# Nanobody mutations against a Bacteroidales HTH LytTR-type domain-containing protein

Target sequence: MCQNKSIMATGFLYLNTRNELIRLDCSKIVYMEGDGNYTNIVLVNKQKVAVCMNLSNMQQFISESLRERASIFARIGKRFIVNLNFIYKVQPLLQSLVVTDGVHFTFQLGISKEALKQLKDILVGRVPDRTQINVG

Starting nanobody, numbered sequentially along the chain: EVQLVESGGGLVQAGGSLRLFCAASGFTVEHYFMAWLRQAPGKRREWVALINPLGNKFYAKSVKDRFTISRDNAKNTVSLQMNSLKPEDTAIYFCAKLNTLPGGLSLSWGQGTQVTVSS

Co-folded model of the target and the binder:
């Protein structure tokens, strides 16, 4: 019989740099913003953690490190990876994505109208006329 | 690998109740945004209910207070309890999974289960 232990990953992201190891609780990450070869990770306490890794490499790193727990994060537009649990308002015409926990923080992210239209359509379950999403 | 299989549909009289089930394989439903969508004949597919990884639930205006989305993490299933059914609830119902990283944002859904509400 296979012994069933609770081996669940804690949902922590480990960032190993030249001079330090940083352990981040993914539930406390609000968003990540690309800045050239750097990514700024913004936490629920409004603290920023700068990582010398562009956003695309950060995206791959998160996916490999967190596996299924990475599902709370989505790439939105070219500059942002956002924790979907904190999305409050999606405002394409204002080019604004508002994220909040309702208590401690509220951030307004500038994101293109096109990216926000796509986000809004998917979150409300509306499928564009031309394509269907396949299982598998 | 990823599969979503809906079941529990059928014919029911107006005012009746029905419970739909979504069996998921190839992924853990607890970690994803999961939803029920429906498509009536000749109409666009529309959102019905959603449950996020935190367990928060959201409903379309047309079904609020009549439908309840639930998740059973031990069985890796999502369900939709439908009460006070109306003929306009007649549709194919789909279980959907929100795909995020590493790819682009998209939806996956199964083949659906038919719900028919007679007057």
């Amino acid at each position: 019989m296979c012994q069933n232990k609770s081996i669940m990953a804690t949902g922590f992201l480990y960032l190993n740099t030249r001079n330090e190891l940083i352990r981040l609780d993914c539930s406390k990450i609000v968003y990540m913003e690309g800045d050239g070869n750097y990514t700024n990770i913004v936490l629920v306490n409004k603290q920023k953690v700068a990582v010398c890794m562009n956003l695309s490499n950060m995206q791959q790193f998160i996916s490999e490190s967190l596996r299924e727990r990475a599902s709370i994060f989505a790439r939105i537009g070219k500059r942002f990876i956002v924790n979907l649990n904190f999305i409050y308002k999606v405002q394409p015409l204002l080019q604004s994505l508002v994220v909040t926990d309702g208590v401690h923080f509220t951030f307004q992210l500038g994101i293109s109208k096109e990216a926000l239209k796509q986000l809004k359509d998917i979150l409300v379950g509306r499928v564009p006329d031309r394509t269907q999403i396949n299982v598998g | 690998e990823v599969q979503l299989v809906e079941s529990g549909g059928g014919l029911v009289q107006a005012g009746g109740s029905l419970r739909l089930f979504c069996a998921a394989s190839g992924f853990t439903v607890e970690h994803y945004f999961m939803a029920w969508l429906r498509q009536a004949p000749g109409k666009r597919r529309e959102w019905v209910a959603l449950i996020n990884p935190l367990g928060n639930k959201f409903y379309a205006k047309s079904v609020k207070d009549r439908f309840t989305i639930s998740r059973d993490n031990a069985k890796n299933t999502v369900s939709l309890q439908m009460n006070s059914l109306k003929p306009e609830d007649t549709a194919i119902y789909f279980c959907a999974k929100l795909n995020t990283l590493p790819g682009g944002l998209s939806l996956s859904w199964g083949q659906g289960t038919q719900v028919t509400v007679s007057s």

Nothing here is measured in a lab: the structures and the effects on binding are all computed predictions.

1. Would mutating the binder's tyrosine 32 to asparagine and threonine 100 to histidine be a gain or a loss for binding? A large predicted loss. In the starting design, Tyr32 in CDR1 hydrogen-bonds to target Glu68, and Thr100 in CDR3 to the backbone of target Ser71 and Phe73. The mutant cannot be placed reliably. Histidine may be too bulky so near that backbone, but neither mutation is tested alone.

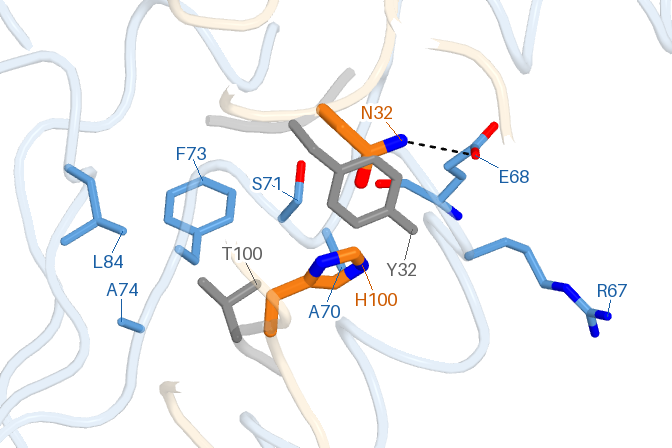
Tyrosine 32 to asparagine and threonine 100 to histidine, old side chains gray and new orange, with target residues including Glu68, Ser71 and Phe73 in blue. Only one of the repeated predictions is pictured each time, with dashes for its possible hydrogen bonds; the text counts only contacts that most of the models share.

2. With histidine 31 to asparagine and leucine 105 to phenylalanine, which way does binding move? Sharply downward, the prediction says. Asn31 trades packing on target Glu68 and Arg69 for a hydrogen bond to Glu68. Phe105 keeps leucine's contacts with target Leu119 and Ile122 and adds Ala74 and Ile76. However, binder Tyr32 and Pro102 lose hydrogen bonds, suggesting that the pair unsettles the surrounding fit.

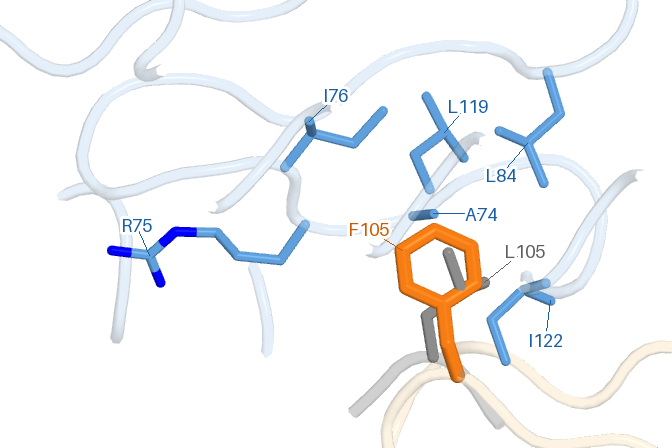
Leucine 105 to phenylalanine, with target Ala74, Ile76, Leu119 and Ile122.

3. Will the target be bound less tightly after tyrosine 32 to isoleucine and leucine 101 to phenylalanine? Yes, less tightly, as modelled. Ile32 has no hydroxyl to bond with target Glu68. Phe101 retains leucine's packing on target Gln59, Phe73 and Ala74 and reaches Ile62, Arg75 and Ile81, but neighbouring binder Thr100 loses its bond to target Ser71. The larger ring may nudge the loop.

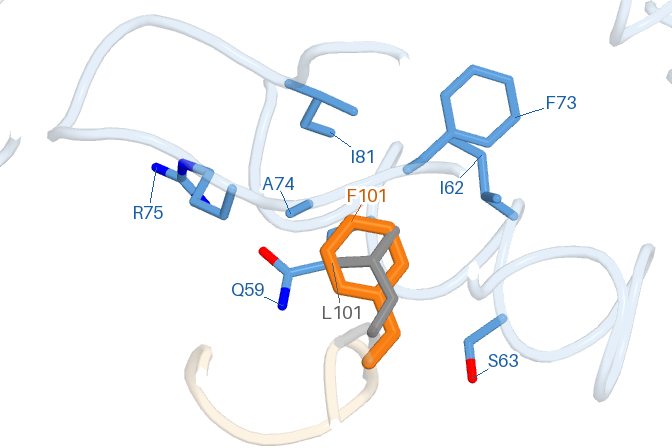
Leucine 101 to phenylalanine, with target Gln59, Ile62, Phe73 and Ile81.

4. Should a mutant with phenylalanine 27 to leucine and leucine 105 to aspartate be prioritized? No, predicted binding falls steeply. Phe27 only grazes target Glu68, whereas Leu105 rests on target Leu119 and Ile122. No dependable binding arrangement emerges, plausibly because a charged carboxylate is costly to bury against those hydrophobic side chains.

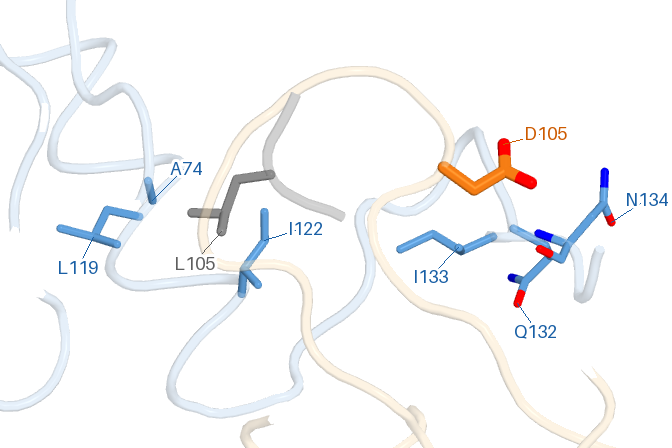
Leucine 105 to aspartate, overlaid on the earlier design's pose, with target Leu119 and Ile122.

5. If we mutate histidine 31 to tyrosine and glycine 104 to aspartate, does binding go down? No, it is predicted to go up, and this mutant becomes the running best. Tyr31 preserves the packing on target Glu68 and Arg69 and the backbone hydrogen bond to Ser71, and adds a hydrogen bond to Arg69. Position 104 has no lasting target contact before or after. The new bond is a plausible cause, though Asp104 could act indirectly.

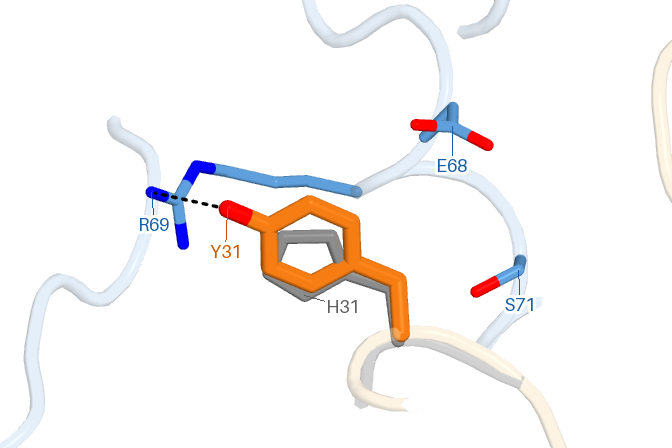
Histidine 31 to tyrosine, with target Glu68, Arg69 and Ser71.

6. Does binding survive threonine 100 to leucine and leucine 107 to tryptophan intact? No, it is expected to weaken greatly. Leucine cannot supply Thr100's side-chain hydrogen bond to the target Ser71 backbone, and tryptophan may crowd the spot where Leu107 meets target Ile122 and Val127. The mutant's placement is too uncertain to confirm either idea.

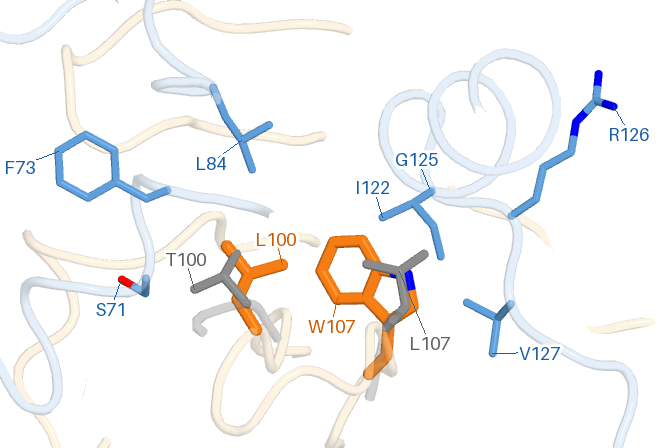
Threonine 100 to leucine and leucine 107 to tryptophan, with target Ser71, Ile122 and Val127.

7. Would threonine 100 to histidine with proline 102 to glutamine be a gain or a loss? A large computed loss. In the running best, Thr100 bonds to target Ser71, while Pro102 lies against target Ser63 and bonds through its backbone to Gln59. The mutant finds no convincing fit. Losing both threonine's hydroxyl and proline's rigidity may disorganize CDR3.

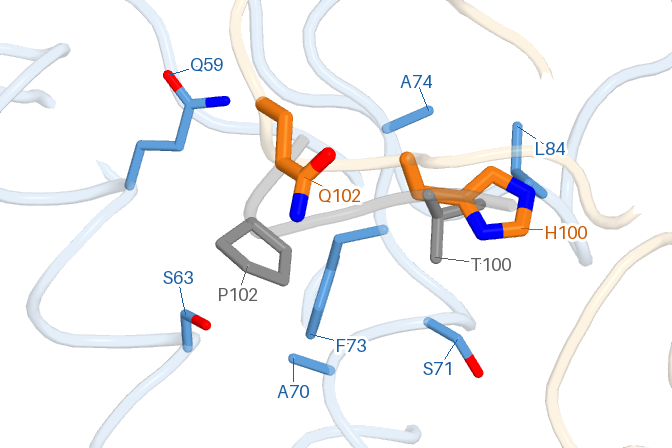
Threonine 100 to histidine and proline 102 to glutamine, with target Gln59, Ser63 and Ser71.

8. With leucine 101 to valine and glycine 103 to leucine, which way does binding move? Far downward, by prediction. Val101 gives up leucine's packing on target Gln59, Phe73 and Ala74 and merely brushes Ser63, so it is probably too short. Leu103, like the glycine before it, hardly meets the target, and it may restrict the loop's turn.

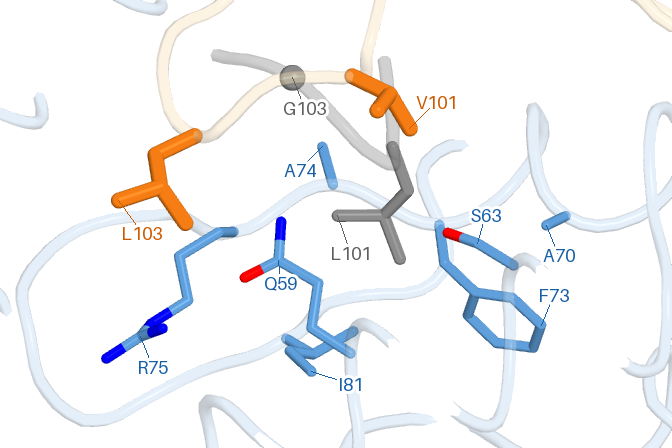
Leucine 101 to valine and glycine 103 to leucine, with target Gln59, Ser63, Phe73 and Arg75.

9. Will the target be held less tightly after threonine 28 to tyrosine and asparagine 52 to serine? Yes, a looser hold is predicted. Tyr28 loses threonine's side-chain and backbone hydrogen bonds to target Glu68, and binder Tyr32 also lets go of that residue. The shorter Ser52 loses asparagine's bond to target Asn85. Either site could contribute.

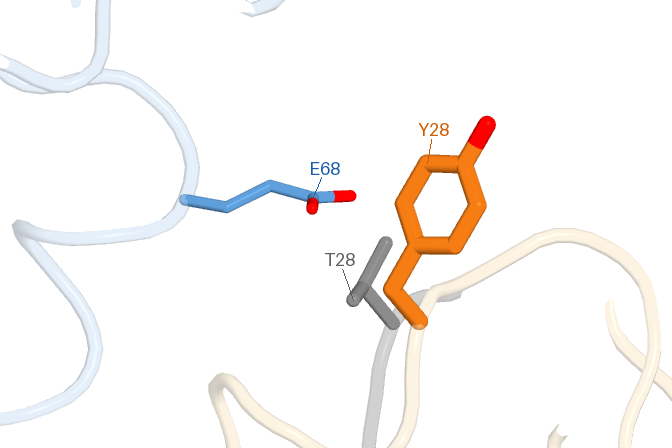
Threonine 28 to tyrosine, with target Glu68.

10. Does phenylalanine 33 to proline with threonine 100 to serine deserve priority? No, computed binding falls a long way, and no reliable complex forms. Proline removes the ring that covers target Leu84 and Asn85 and may distort the binder's backbone. Serine keeps a hydroxyl but lacks threonine's methyl group, which may help it nestle against target Ser71 and Ala74.

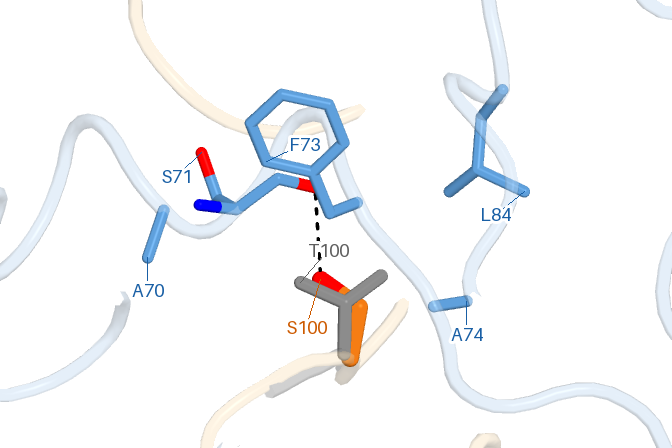
Threonine 100 to serine, with target Ser71, Phe73 and Ala74.

11. If we mutate leucine 98 to glutamine and serine 106 to threonine, does binding go down? Yes, the predicted drop is large. Leu98 only skims target Leu84, Ile122 and Leu123, Ser106 just reaches Ile122, and the mutant's position is unresolved. Such light contacts do not explain the drop, though polar glutamine may suit these hydrophobic surroundings poorly.

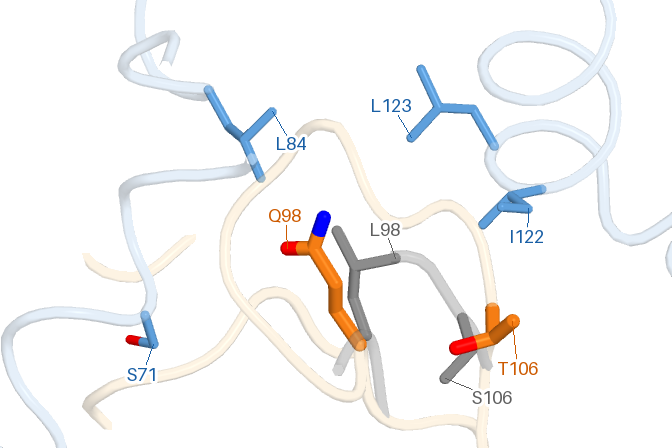
Leucine 98 to glutamine and serine 106 to threonine, overlaid on the earlier design's pose, with target Leu84, Ile122 and Leu123.

12. Does binding survive threonine 28 to valine, leucine 54 to asparagine and leucine 98 to valine intact? No, it weakens in the model. Val28 sits against target Glu68 and keeps the backbone hydrogen bond, but lacks the hydroxyl for the side-chain one. Asn54 loses leucine's packing on target Asn85, and Val98 slips out of steady contact. These small losses may add up.

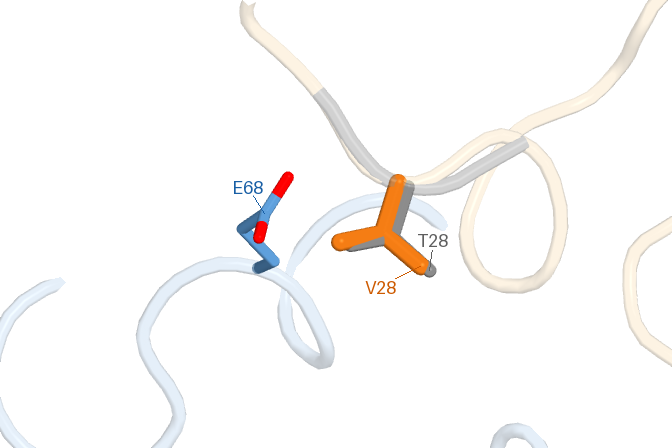
Threonine 28 to valine, with target Glu68.

13. Would tyrosine 32 to threonine with leucine 50 to tyrosine be a gain or a loss? A predicted gain, so both join the running best. Thr32 gives up tyrosine's bond and packing with target Glu68 and only grazes Ser71. Position 50 in CDR2 makes no steady contact with either side chain. Binder Pro53 gains packing on target Asn85, while binder Leu107 leaves target Ile122. The contacts do not clearly explain the gain, but Tyr32's bond appears dispensable.

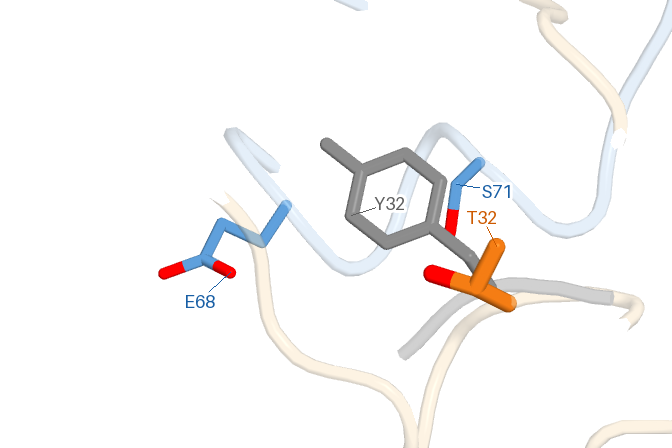
Tyrosine 32 to threonine, with target Glu68 and Ser71.

14. With phenylalanine 33 to serine and leucine 105 to phenylalanine, which way does binding move? Steeply downward in the prediction, with no trustworthy placement. Serine is probably too small and polar to replace Phe33 against target Leu84 and Asn85. Phenylalanine may also fit less well than Leu105 beside target Leu119 and Ile122, though it again comes with a second mutation.

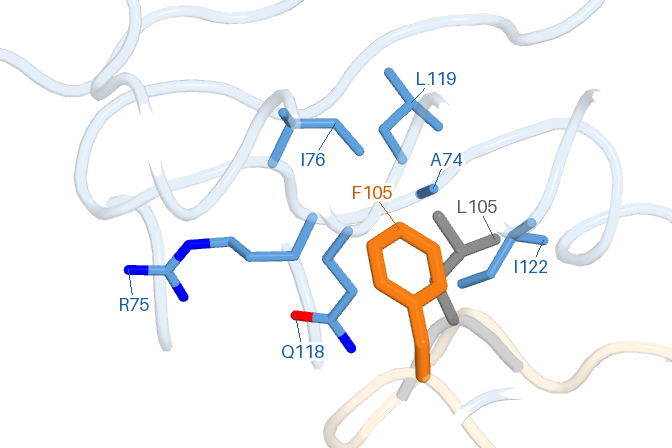
Leucine 105 to phenylalanine, with target Ile76, Leu119 and Ile122.

15. Will the target be bound less tightly after phenylalanine 33 to methionine, asparagine 52 to leucine and leucine 54 to serine? No, more tightly, as computed, and all three are kept. Met33 lies against target Leu123 instead of Leu84 and Asn85, while binder Leu98 now packs against Leu84. Leu52 turns a faint contact with target Asn85 into packing, and Ser54 stays against Asn85 while adding backbone and side-chain hydrogen bonds. Flexible methionine may let CDR2 settle around Asn85, but the credit belongs to the set.

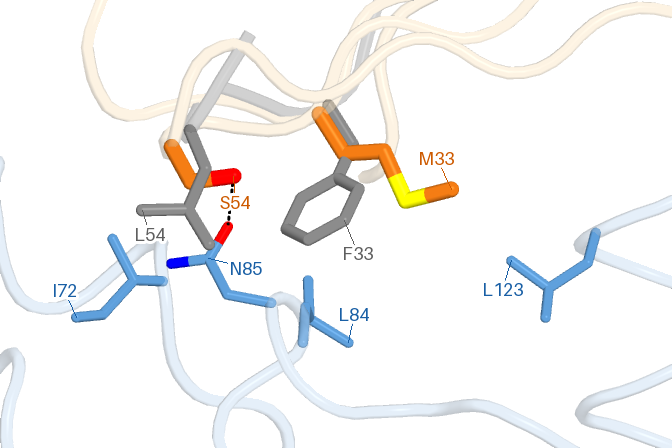
Phenylalanine 33 to methionine and leucine 54 to serine, with target Leu84, Asn85 and Leu123.

The best design overall combines mutants 5, 13 and 15 and is predicted to bind far better than the start: EVQLVESGGGLVQAGGSLRLFCAASGFTVEYTMMAWLRQAPGKRREWVAYILPSGNKFYAKSVKDRFTISRDNAKNTVSLQMNSLKPEDTAIYFCAKLNTLPGDLSLSWGQGTQVTVSS

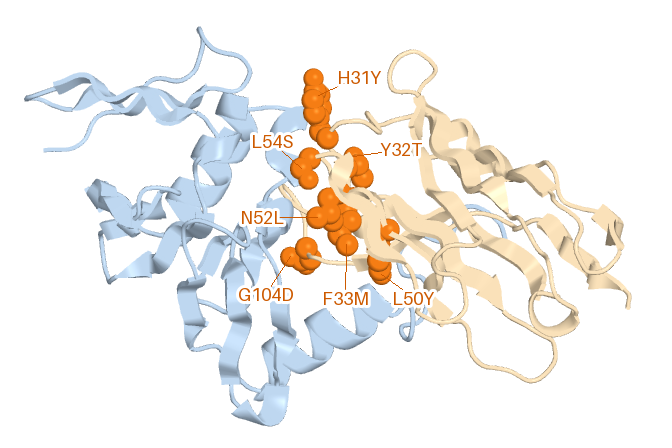
The final complex, target pale blue and binder pale orange, with side chains that differ from the start as orange spheres.

Against this target, the predictions favor a CDR3 that keeps a small, branched, hydroxyl-bearing Thr100 at the target Ser71 backbone, Leu101 against target Phe73, and Pro102 bonded to target Gln59. They favor leucines at binder positions 98 and 105 for the hydrophobic surface formed by target Leu84, Leu119, Ile122 and Leu123. Framework Trp47 and Trp109 add packing on target Val124 and Val127, respectively.

In CDR1, they favor hydrogen-bonding Thr28 and aromatic Tyr31 facing target Glu68 and Arg69, with a smaller Thr32 accepted. Binder Leu52, Pro53 and Ser54 surround target Asn85 with packing and hydrogen bonds. Binder Met33 and Tyr50 cover target Leu123, and in the final complex Tyr50 also bonds to its backbone.

The predictions argue against replacing Thr100, resizing Leu101, putting charge or a ring at 105, losing the hydroxyl at 28, shrinking Leu98 or making it polar, and placing proline or serine at 33. Because every mutant carries several mutations, each of these single-position preferences remains an inference.